Side-chain swaps in a nanobody directed at a thioredoxin-dependent peroxiredoxin

The target was a thioredoxin-dependent peroxiredoxin, an enzyme that reduces peroxides, possibly represented here by a single domain. The site spanned helices, neighboring loops and part of a strand, and mixed polar side chains with hydrophobic ones. The binder was a 116-residue nanobody. All structures and binding outcomes were computed, and none was measured experimentally.

Target sequence: MNALETGCKAPDFTAETTQGTLSLSDLLASSKRGVIIYFYPKASTPGCTKQACDFRDSLASLTGSGYSVIGVSADSMAALERFTEKQSLTFPLASDPDHEILQAYGAWGEKKNYGRTYVGIIRSTVVVDPDGTVAMAQYNVKATGHVGRLRKTLGID

Starting nanobody sequence: QVQLQESGGGLVQPGGSLRLSCAASGDLSGLFAMGWYRQSPGKQRELVATIFSSGVANHVYSVKGRFTISRENAKNAWYLQMNSLKPEDTGVYYCHANFRGVRESWGQGTQVTVSS

The predicted pose of the binder on its target:
Amino acid sequence: MNALETGCKAPDFTAETTQGTLSLSDLLASSKRGVIIYFYPKASTPGCTKQACDFRDSLASLTGSGYSVIGVSADSMAALERFTEKQSLTFPLASDPDHEILQAYGAWGEKKNYGRTYVGIIRSTVVVDPDGTVAMAQYNVKATGHVGRLRKTLGID
Amino acid sequence: QVQLQESGGGLVQPGGSLRLSCAASGDLSGLFAMGWYRQSPGKQRELVATIFSSGVANHVYSVKGRFTISRENAKNAWYLQMNSLKPEDTGVYYCHANFRGVRESWGQGTQVTVSS
């Protein structure tokens, strides 16, 4: 079990993203209040599209409050680039095809679908403080309404 | 260091048109996305339209078919053509630039008022 707990040191990473190669350290250095890292199953699907568009629509407010946003999935860079352009996603999407970031953050694991068990991406959100500690970690989140609930939790609304 | 300057705002009657311009200066290395945001009275700043360095443009649903974002690379400028303006389009419009490495710049804003 590798779910993250509040107060632990967030795993570092470096990833290819739609905005170049980025590390957690880079994002933290440029974020006054921290980094919002969200994990989603698959680009260009209805739920993942809704969640990404909600982050996009809140992005000016989130960055104005001192947060950076990065999305993480196992999609190829080509798929993420198409998703970005089609949905006007102006925050980075990271490609984690080997599931290393997903596993380190507890966002990779057993799922159940109508009586069948399989391994996949658990929709999750982790917020990391500028000093690199986990401020919150939420697993098995619902895509609909997530950004609105996150904003309330972060004290933005 | 990047500076963005908006122009073209003003007062217009419903159904009218305005063209906003954004002139960019400074180091534009890594420019990834160019956009327009607006902030209506009592509301949060919201995305209106984006054009990527690839040339792909997108507009939010509420302005689709009425607004068109475009760019002029030779002048380091991008534009928002606003047609069929409605009172709900009233607000301060900001141009925005997003650079690889999660760096961004904002303009100072230009007021657009749609009123009869």

Numbering runs sequentially along each chain and follows no antibody scheme. In the starting model, the binder's CDR2 lay against target Thr84, Glu85 and Ser88, while CDR3 reached Gln19, Leu22, Leu27, Thr63, Thr90 and Pro92. CDR1 met Gln19 and Thr84, and the framework met Arg56 and Ala60. Every swap was made in the binder, on the running best, which was initially the starting sequence.

Design 1. Asn98Gln lengthened a CDR3 amide that had hydrogen-bonded to the backbone of target Thr90. The predicted binding call was a gain, and this became the running best. Gln98 rested against Thr90 without that bond. Binder Asn58 gained a hydrogen bond to the target's Lys86 backbone, and binder Val102 left Leu22. The longer side chain may have let the nanobody settle more favorably.

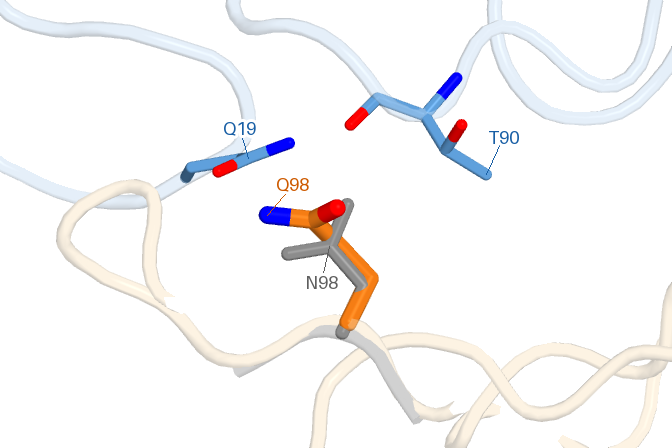
Asn98Gln near target Gln19 and Thr90, with the old side chain gray, the new one orange and target residues blue. Throughout, dashed lines are the polar contacts of just the one model drawn; only those that persist from model to model count as bonds in the text.

Design 2. Ala33Val+Asn58Asp altered a CDR1 residue that grazed target Thr90 and a CDR2 amide that hydrogen-bonded to Ser88 and the Glu85 and Lys86 backbone. Much weaker binding was computed, and no reliable binding mode emerged. Aspartate cannot donate hydrogen bonds as asparagine does and would bring negative charge near Glu85, although the bulkier valine may also have mattered.

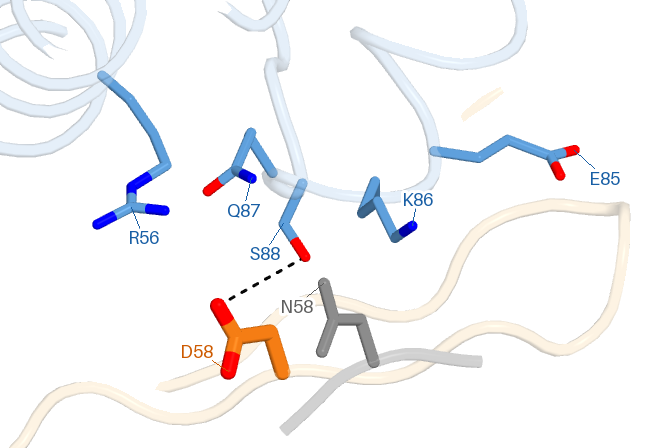
Asn58Asp with target Arg56 and Glu85 through Ser88.

Design 3. Thr50Gln+Arg100Asn replaced a CDR2 threonine at the fringe of target Ser88 and Thr90, and a CDR3 arginine that lay along Gln19 and hydrogen-bonded to the Thr18 backbone. The variant was predicted to bind far worse and could not be placed with confidence. Asparagine may have lacked arginine's reach, or glutamine may have fitted poorly beside Ser88.

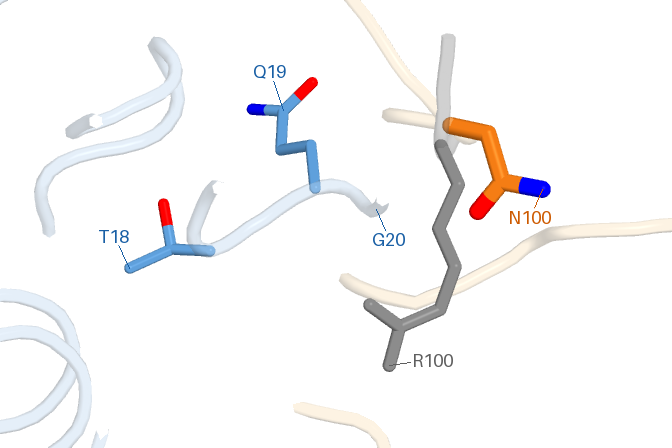
Arg100Asn, overlaid on the earlier design's pose, with target Thr18, Gln19 and Gly20.

Design 4. Val56Arg+Gln98Asn changed a CDR2 valine touching target Glu85 and reverted the glutamine beside Thr90. The modelled binding call was a large loss. Arg56 of the binder met Glu85 and Lys86 but formed no salt bridge, and Asn98 recovered its bond to Thr90. Hydrogen bonds from binder Asn58 to Lys86 and Glu104 to Thr63 disappeared. The reversion presumably surrendered the earlier gain, leaving the arginine's share uncertain.

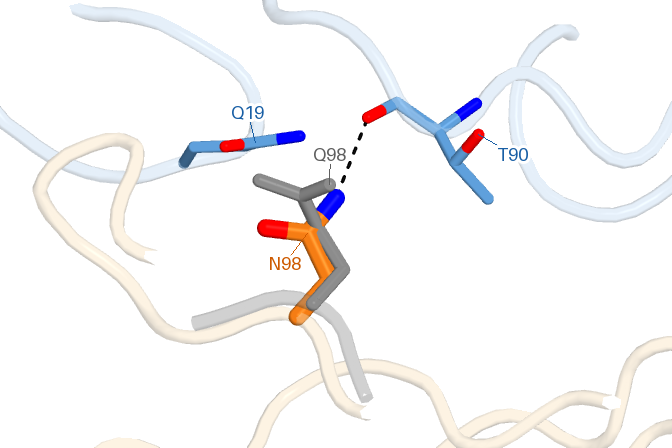
Gln98Asn with target Gln19 and Thr90.

Design 5. Ala33Asn+Gln98Asn changed the alanine and glutamine that both bordered target Thr90. The computation gave much weaker binding. Asn33 still only grazed Thr90, while Asn98 bonded to its backbone and binder Thr50 bonded to Ser88. The hydrogen bonds to Lys86 and Thr63 were again lost, suggesting that the new ones came with a less favorable seating.

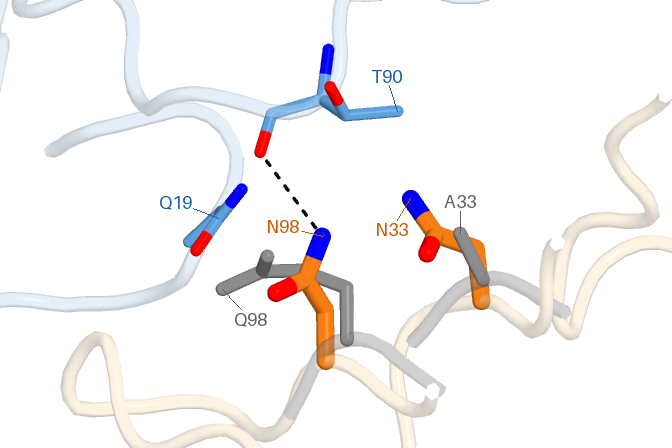
Gln98Asn and Ala33Asn with target Gln19 and Thr90.

Design 6. Gly101Asp added a charged side chain to the CDR3 glycine whose backbone hydrogen-bonded to that of target Gln19. This variant was expected to bind worse. The bond was lost, and Asp101 only brushed Gln19, Thr21 and Leu22. A carboxylate near a leucine, without a compensating partner, plausibly disturbed the backbone pairing.

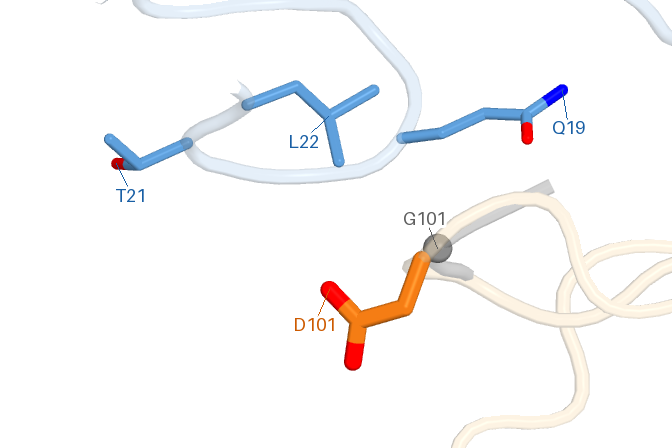
Gly101Asp with target Gln19, Thr21 and Leu22.

Design 7. Phe32Lys+Phe52Leu replaced a CDR1 ring touching target Gln19 and a CDR2 ring lying across Thr84, Glu85 and Ser88. The predicted call was a large loss, with no dependable model of the complex. Flat rings can cover the carbon portions of polar residues, which lysine and leucine may have done less well.

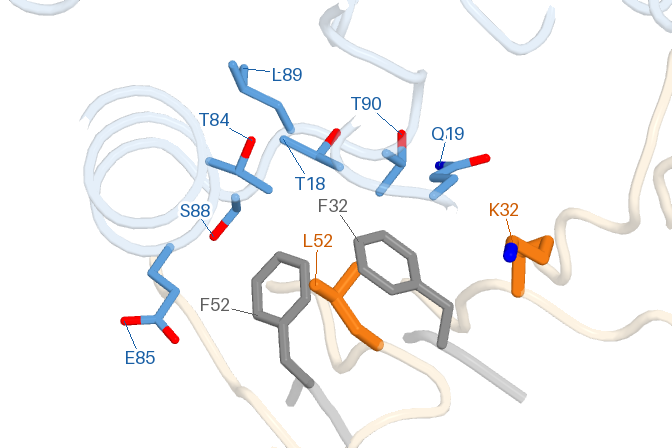
Phe52Leu and Phe32Lys with target residues including Gln19, Thr84, Glu85 and Ser88.

Design 8. Arg100Gly+Glu104Asn changed the CDR3 arginine contacting target Thr18 and Gln19 and the glutamate hydrogen-bonded to Thr63. Computed binding was much weaker. Gly100 and Asn104 kept only marginal contact with Gln19 and Thr63, respectively, and binder Val102 left Pro92. Both replacements were probably too short to hold the original partners.

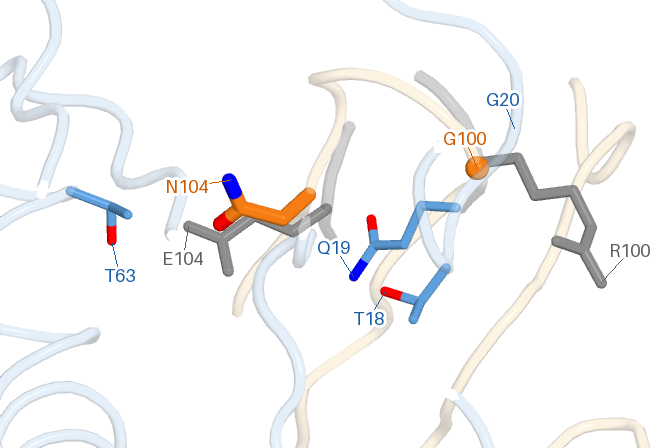
Arg100Gly and Glu104Asn with target Thr18, Gln19, Gly20 and Thr63.

Design 9. Phe32Ser+Thr50Ala reduced the ring beside target Gln19 and the threonine skirting Ser88 and Thr90. The variant was predicted to bind far worse, and its position on the target was unresolved. Both swaps removed bulk and may have left gaps, but their effects were not separated.

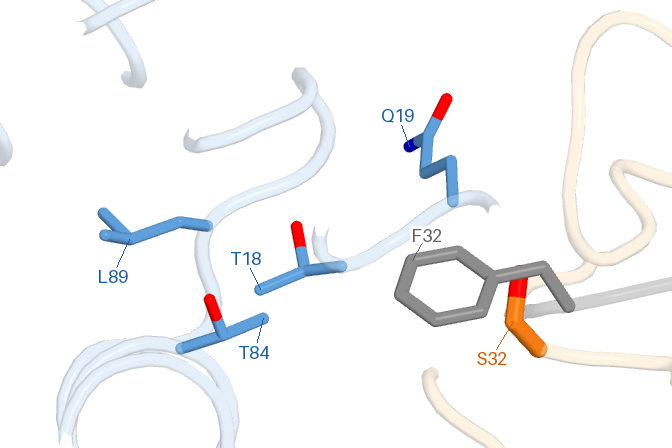
Phe32Ser with target Thr18, Gln19, Thr84 and Leu89.

Design 10. Val102Asp+Glu104Arg changed a CDR3 valine that touched target Leu27 and Pro92 and bonded through its backbone to Gln19, along with the glutamate partnering Thr63. The modelled call was a large loss, and no credible complex formed. Aspartate would put charge against a hydrophobic patch, and arginine could not accept a hydrogen bond from Thr63. Either could have been responsible.

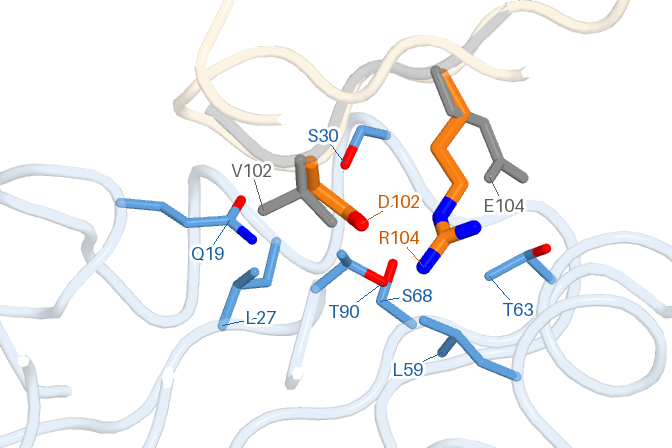
Val102Asp and Glu104Arg, overlaid on the earlier design's pose, with target residues including Gln19, Leu27 and Thr63.

Design 11. Phe32Leu+Phe52Leu put leucines in place of the rings contacting target Gln19 and the Thr84, Glu85 and Ser88 patch. Much weaker binding was computed, with no trustworthy placement. Hydrophobic character alone thus seemed insufficient, and ring size or shape probably mattered at one position or both.

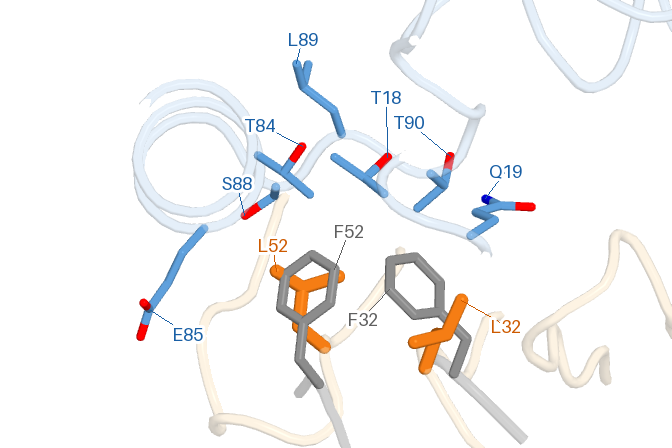
Phe52Leu and Phe32Leu with target residues including Gln19, Thr84, Glu85 and Ser88.

Design 12. Gly101Leu+Val102Ala shifted bulk between adjacent CDR3 residues, both backbone-bonded to target Gln19, with the valine also touching Leu27 and Pro92. The variant was expected to bind worse. The Gln19 bonds survived and Leu101 reached Leu22, but Ala102 lost Leu27 and Pro92, and binder Asn58 lost its Lys86 bond. The new leucine contact apparently did not offset the rearrangement.

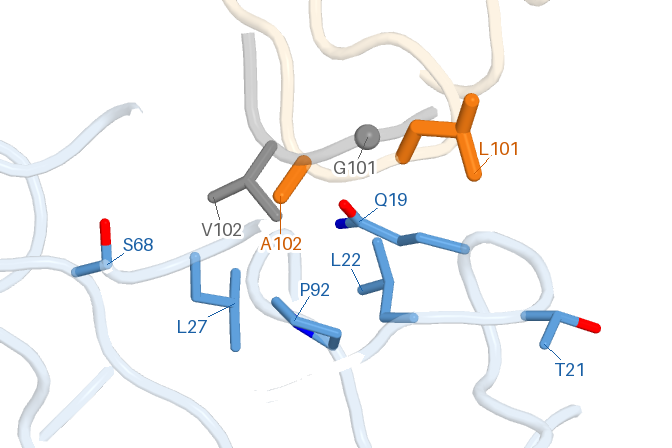
Val102Ala and Gly101Leu with target residues including Gln19, Leu22, Leu27 and Pro92.

Design 13. Ser54Asn enlarged a CDR2 residue that hydrogen-bonded to target Glu85. The predicted binding call was a loss. Asn54 still bonded to Glu85, so the contacts did not explain the result.

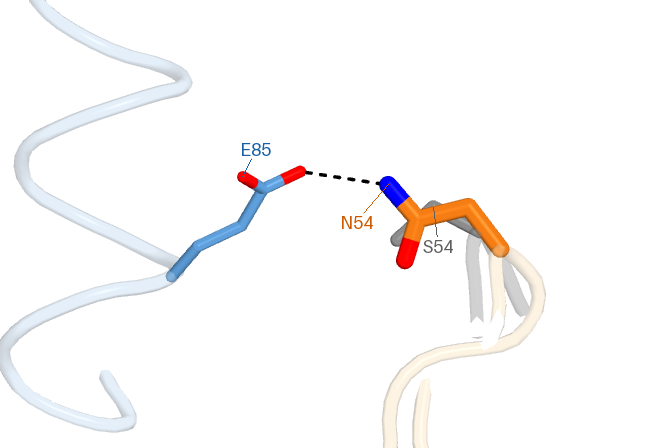
Ser54Asn with target Glu85.

Design 14. Phe52Asn substituted a small amide for the ring covering target Thr84, Glu85 and Ser88. The computation gave much weaker binding and no reliable orientation. This swap alone was enough to unsettle the modelled complex, suggesting that the patch needed broad cover more than another polar group.

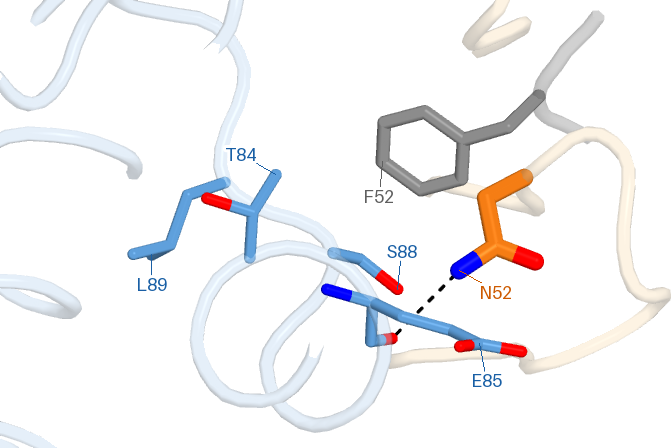
Phe52Asn with target Thr84, Glu85, Ser88 and Leu89.

Design 15. Phe52Leu+Val102Gly trimmed that same ring and removed the side chain touching target Leu27 and Pro92. The variant was predicted to bind far worse and found no convincing position. This matched the other Phe52 replacements, although glycine could also have loosened CDR3.

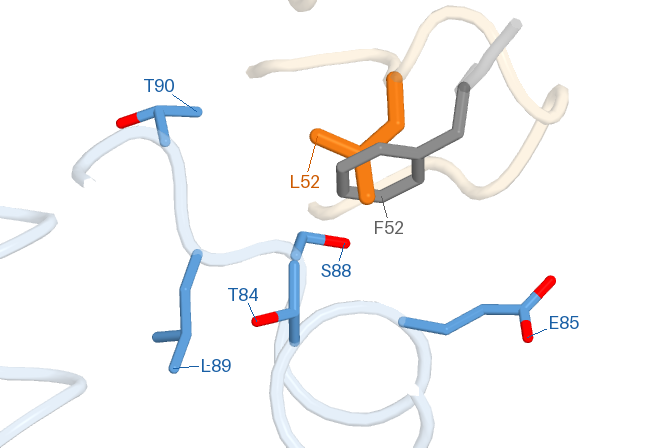
Phe52Leu with target Thr84, Glu85, Ser88, Leu89 and Thr90.

Design 16. Ala33Gly+Gly101Leu changed the alanine grazing target Thr90 and the glycine paired with the Gln19 backbone. The modelled call was a large loss. Gly33 made no lasting contact, while Leu101 retained the backbone bond. Binder Thr50 engaged Ser88 and Val102 moved from Pro92 to Leu22, but Glu104 lost Thr63. Either swap might have shifted the loops unfavorably.

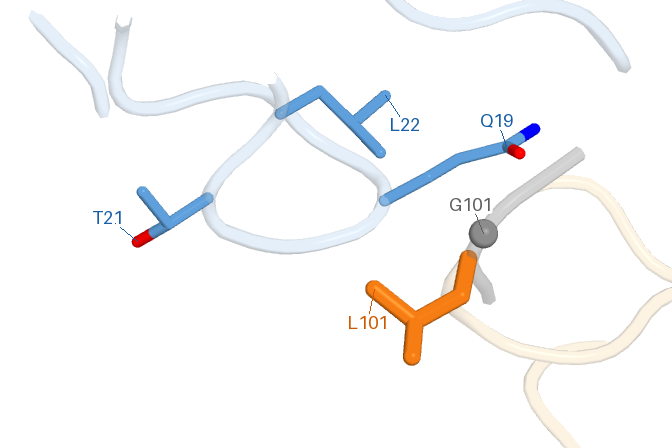
Gly101Leu with target Gln19, Thr21 and Leu22.

Design 17. Thr50Ile+Val102Ala changed the threonine skirting target Ser88 and Thr90 and the valine contacting Gln19, Leu27 and Pro92. Tighter binding was computed, and this became the running best. Ile50 sat against Ser88, and Ala102 exchanged the valine's contacts for Leu22. Binder Leu47 left target Arg56, and Asn58 lost its Lys86 bond. Isoleucine may have filled space that threonine left open, but neither swap was tested alone, and Val102Ala had accompanied a predicted loss in design 12.

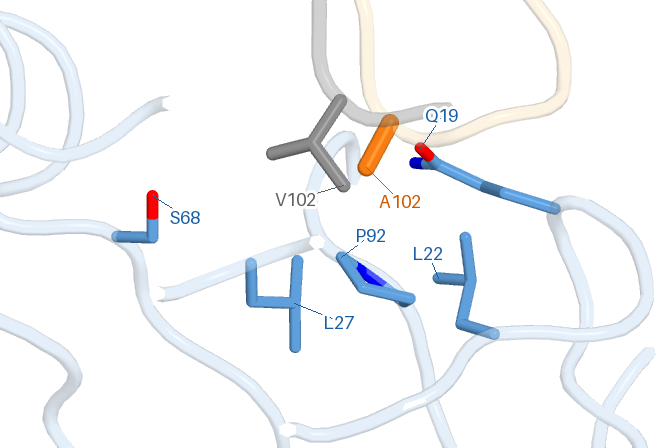
Val102Ala with target residues including Gln19, Leu22, Leu27 and Pro92.

Design 18. Ile50Phe+Phe99Leu enlarged the residue against target Ser88 and reduced a CDR3 ring that only brushed Gln19. The variant was expected to bind far worse, and no dependable complex was obtained. Phe50 may have crowded Ser88, or Phe99 may have been supporting the shape of CDR3.

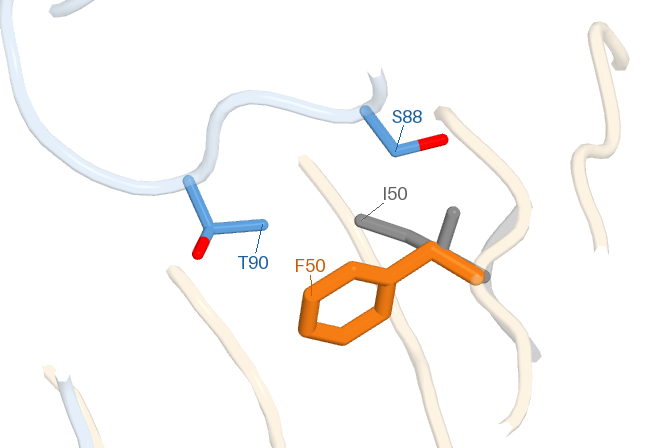
Ile50Phe with target Ser88 and Thr90.

The overall best was design 17, carrying Thr50Ile+Asn98Gln+Val102Ala. It was predicted to bind far better than the starting nanobody, with a confidently modelled interface in which Gln98 now lay against target Gln19 and hydrogen-bonded to it.

Final nanobody sequence: QVQLQESGGGLVQPGGSLRLSCAASGDLSGLFAMGWYRQSPGKQRELVAIIFSSGVANHVYSVKGRFTISRENAKNAWYLQMNSLKPEDTGVYYCHAQFRGARESWGQGTQVTVSS

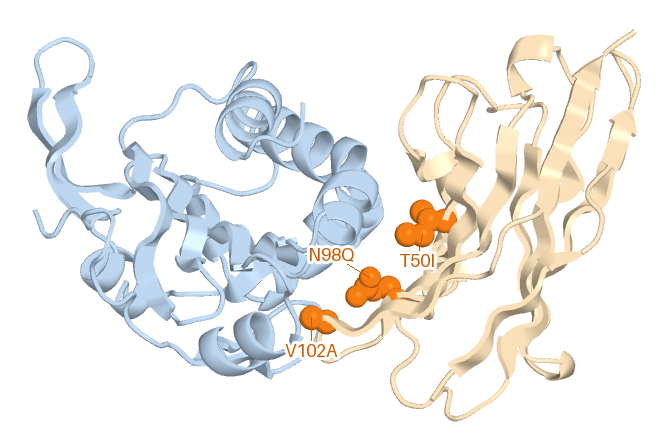
The final complex, with the target pale blue, the binder pale orange and side chains differing from the start as orange spheres.

On the target's Thr84, Glu85 and Ser88 patch, the predictions favored an aromatic ring at binder position 52, where every replacement accompanied a large loss. Around it they favored serine over asparagine at 54, and retained a compact valine at 56 and a hydrogen-bond-donating asparagine at 58. At 50, a medium-sized hydrophobic side chain appeared to suit Ser88, though it was tested only in combination.

Around target Gln19, the predictions favored glutamine over asparagine at binder position 98 and glycine at 101 for backbone pairing. Paired swaps gave weaker support for keeping Phe32, Ala33, Phe99 and Arg100, a small nonpolar residue at 102 near target Leu22, and Glu104 reaching target Thr63. Framework Arg45 and Trp106 remained against target Ala60 but were untested. The predictions argued for avoiding smaller replacements for the interface rings, shortened polar side chains that no longer reach their partners, and acidic groups near the target's Leu22, Leu27 or Glu85.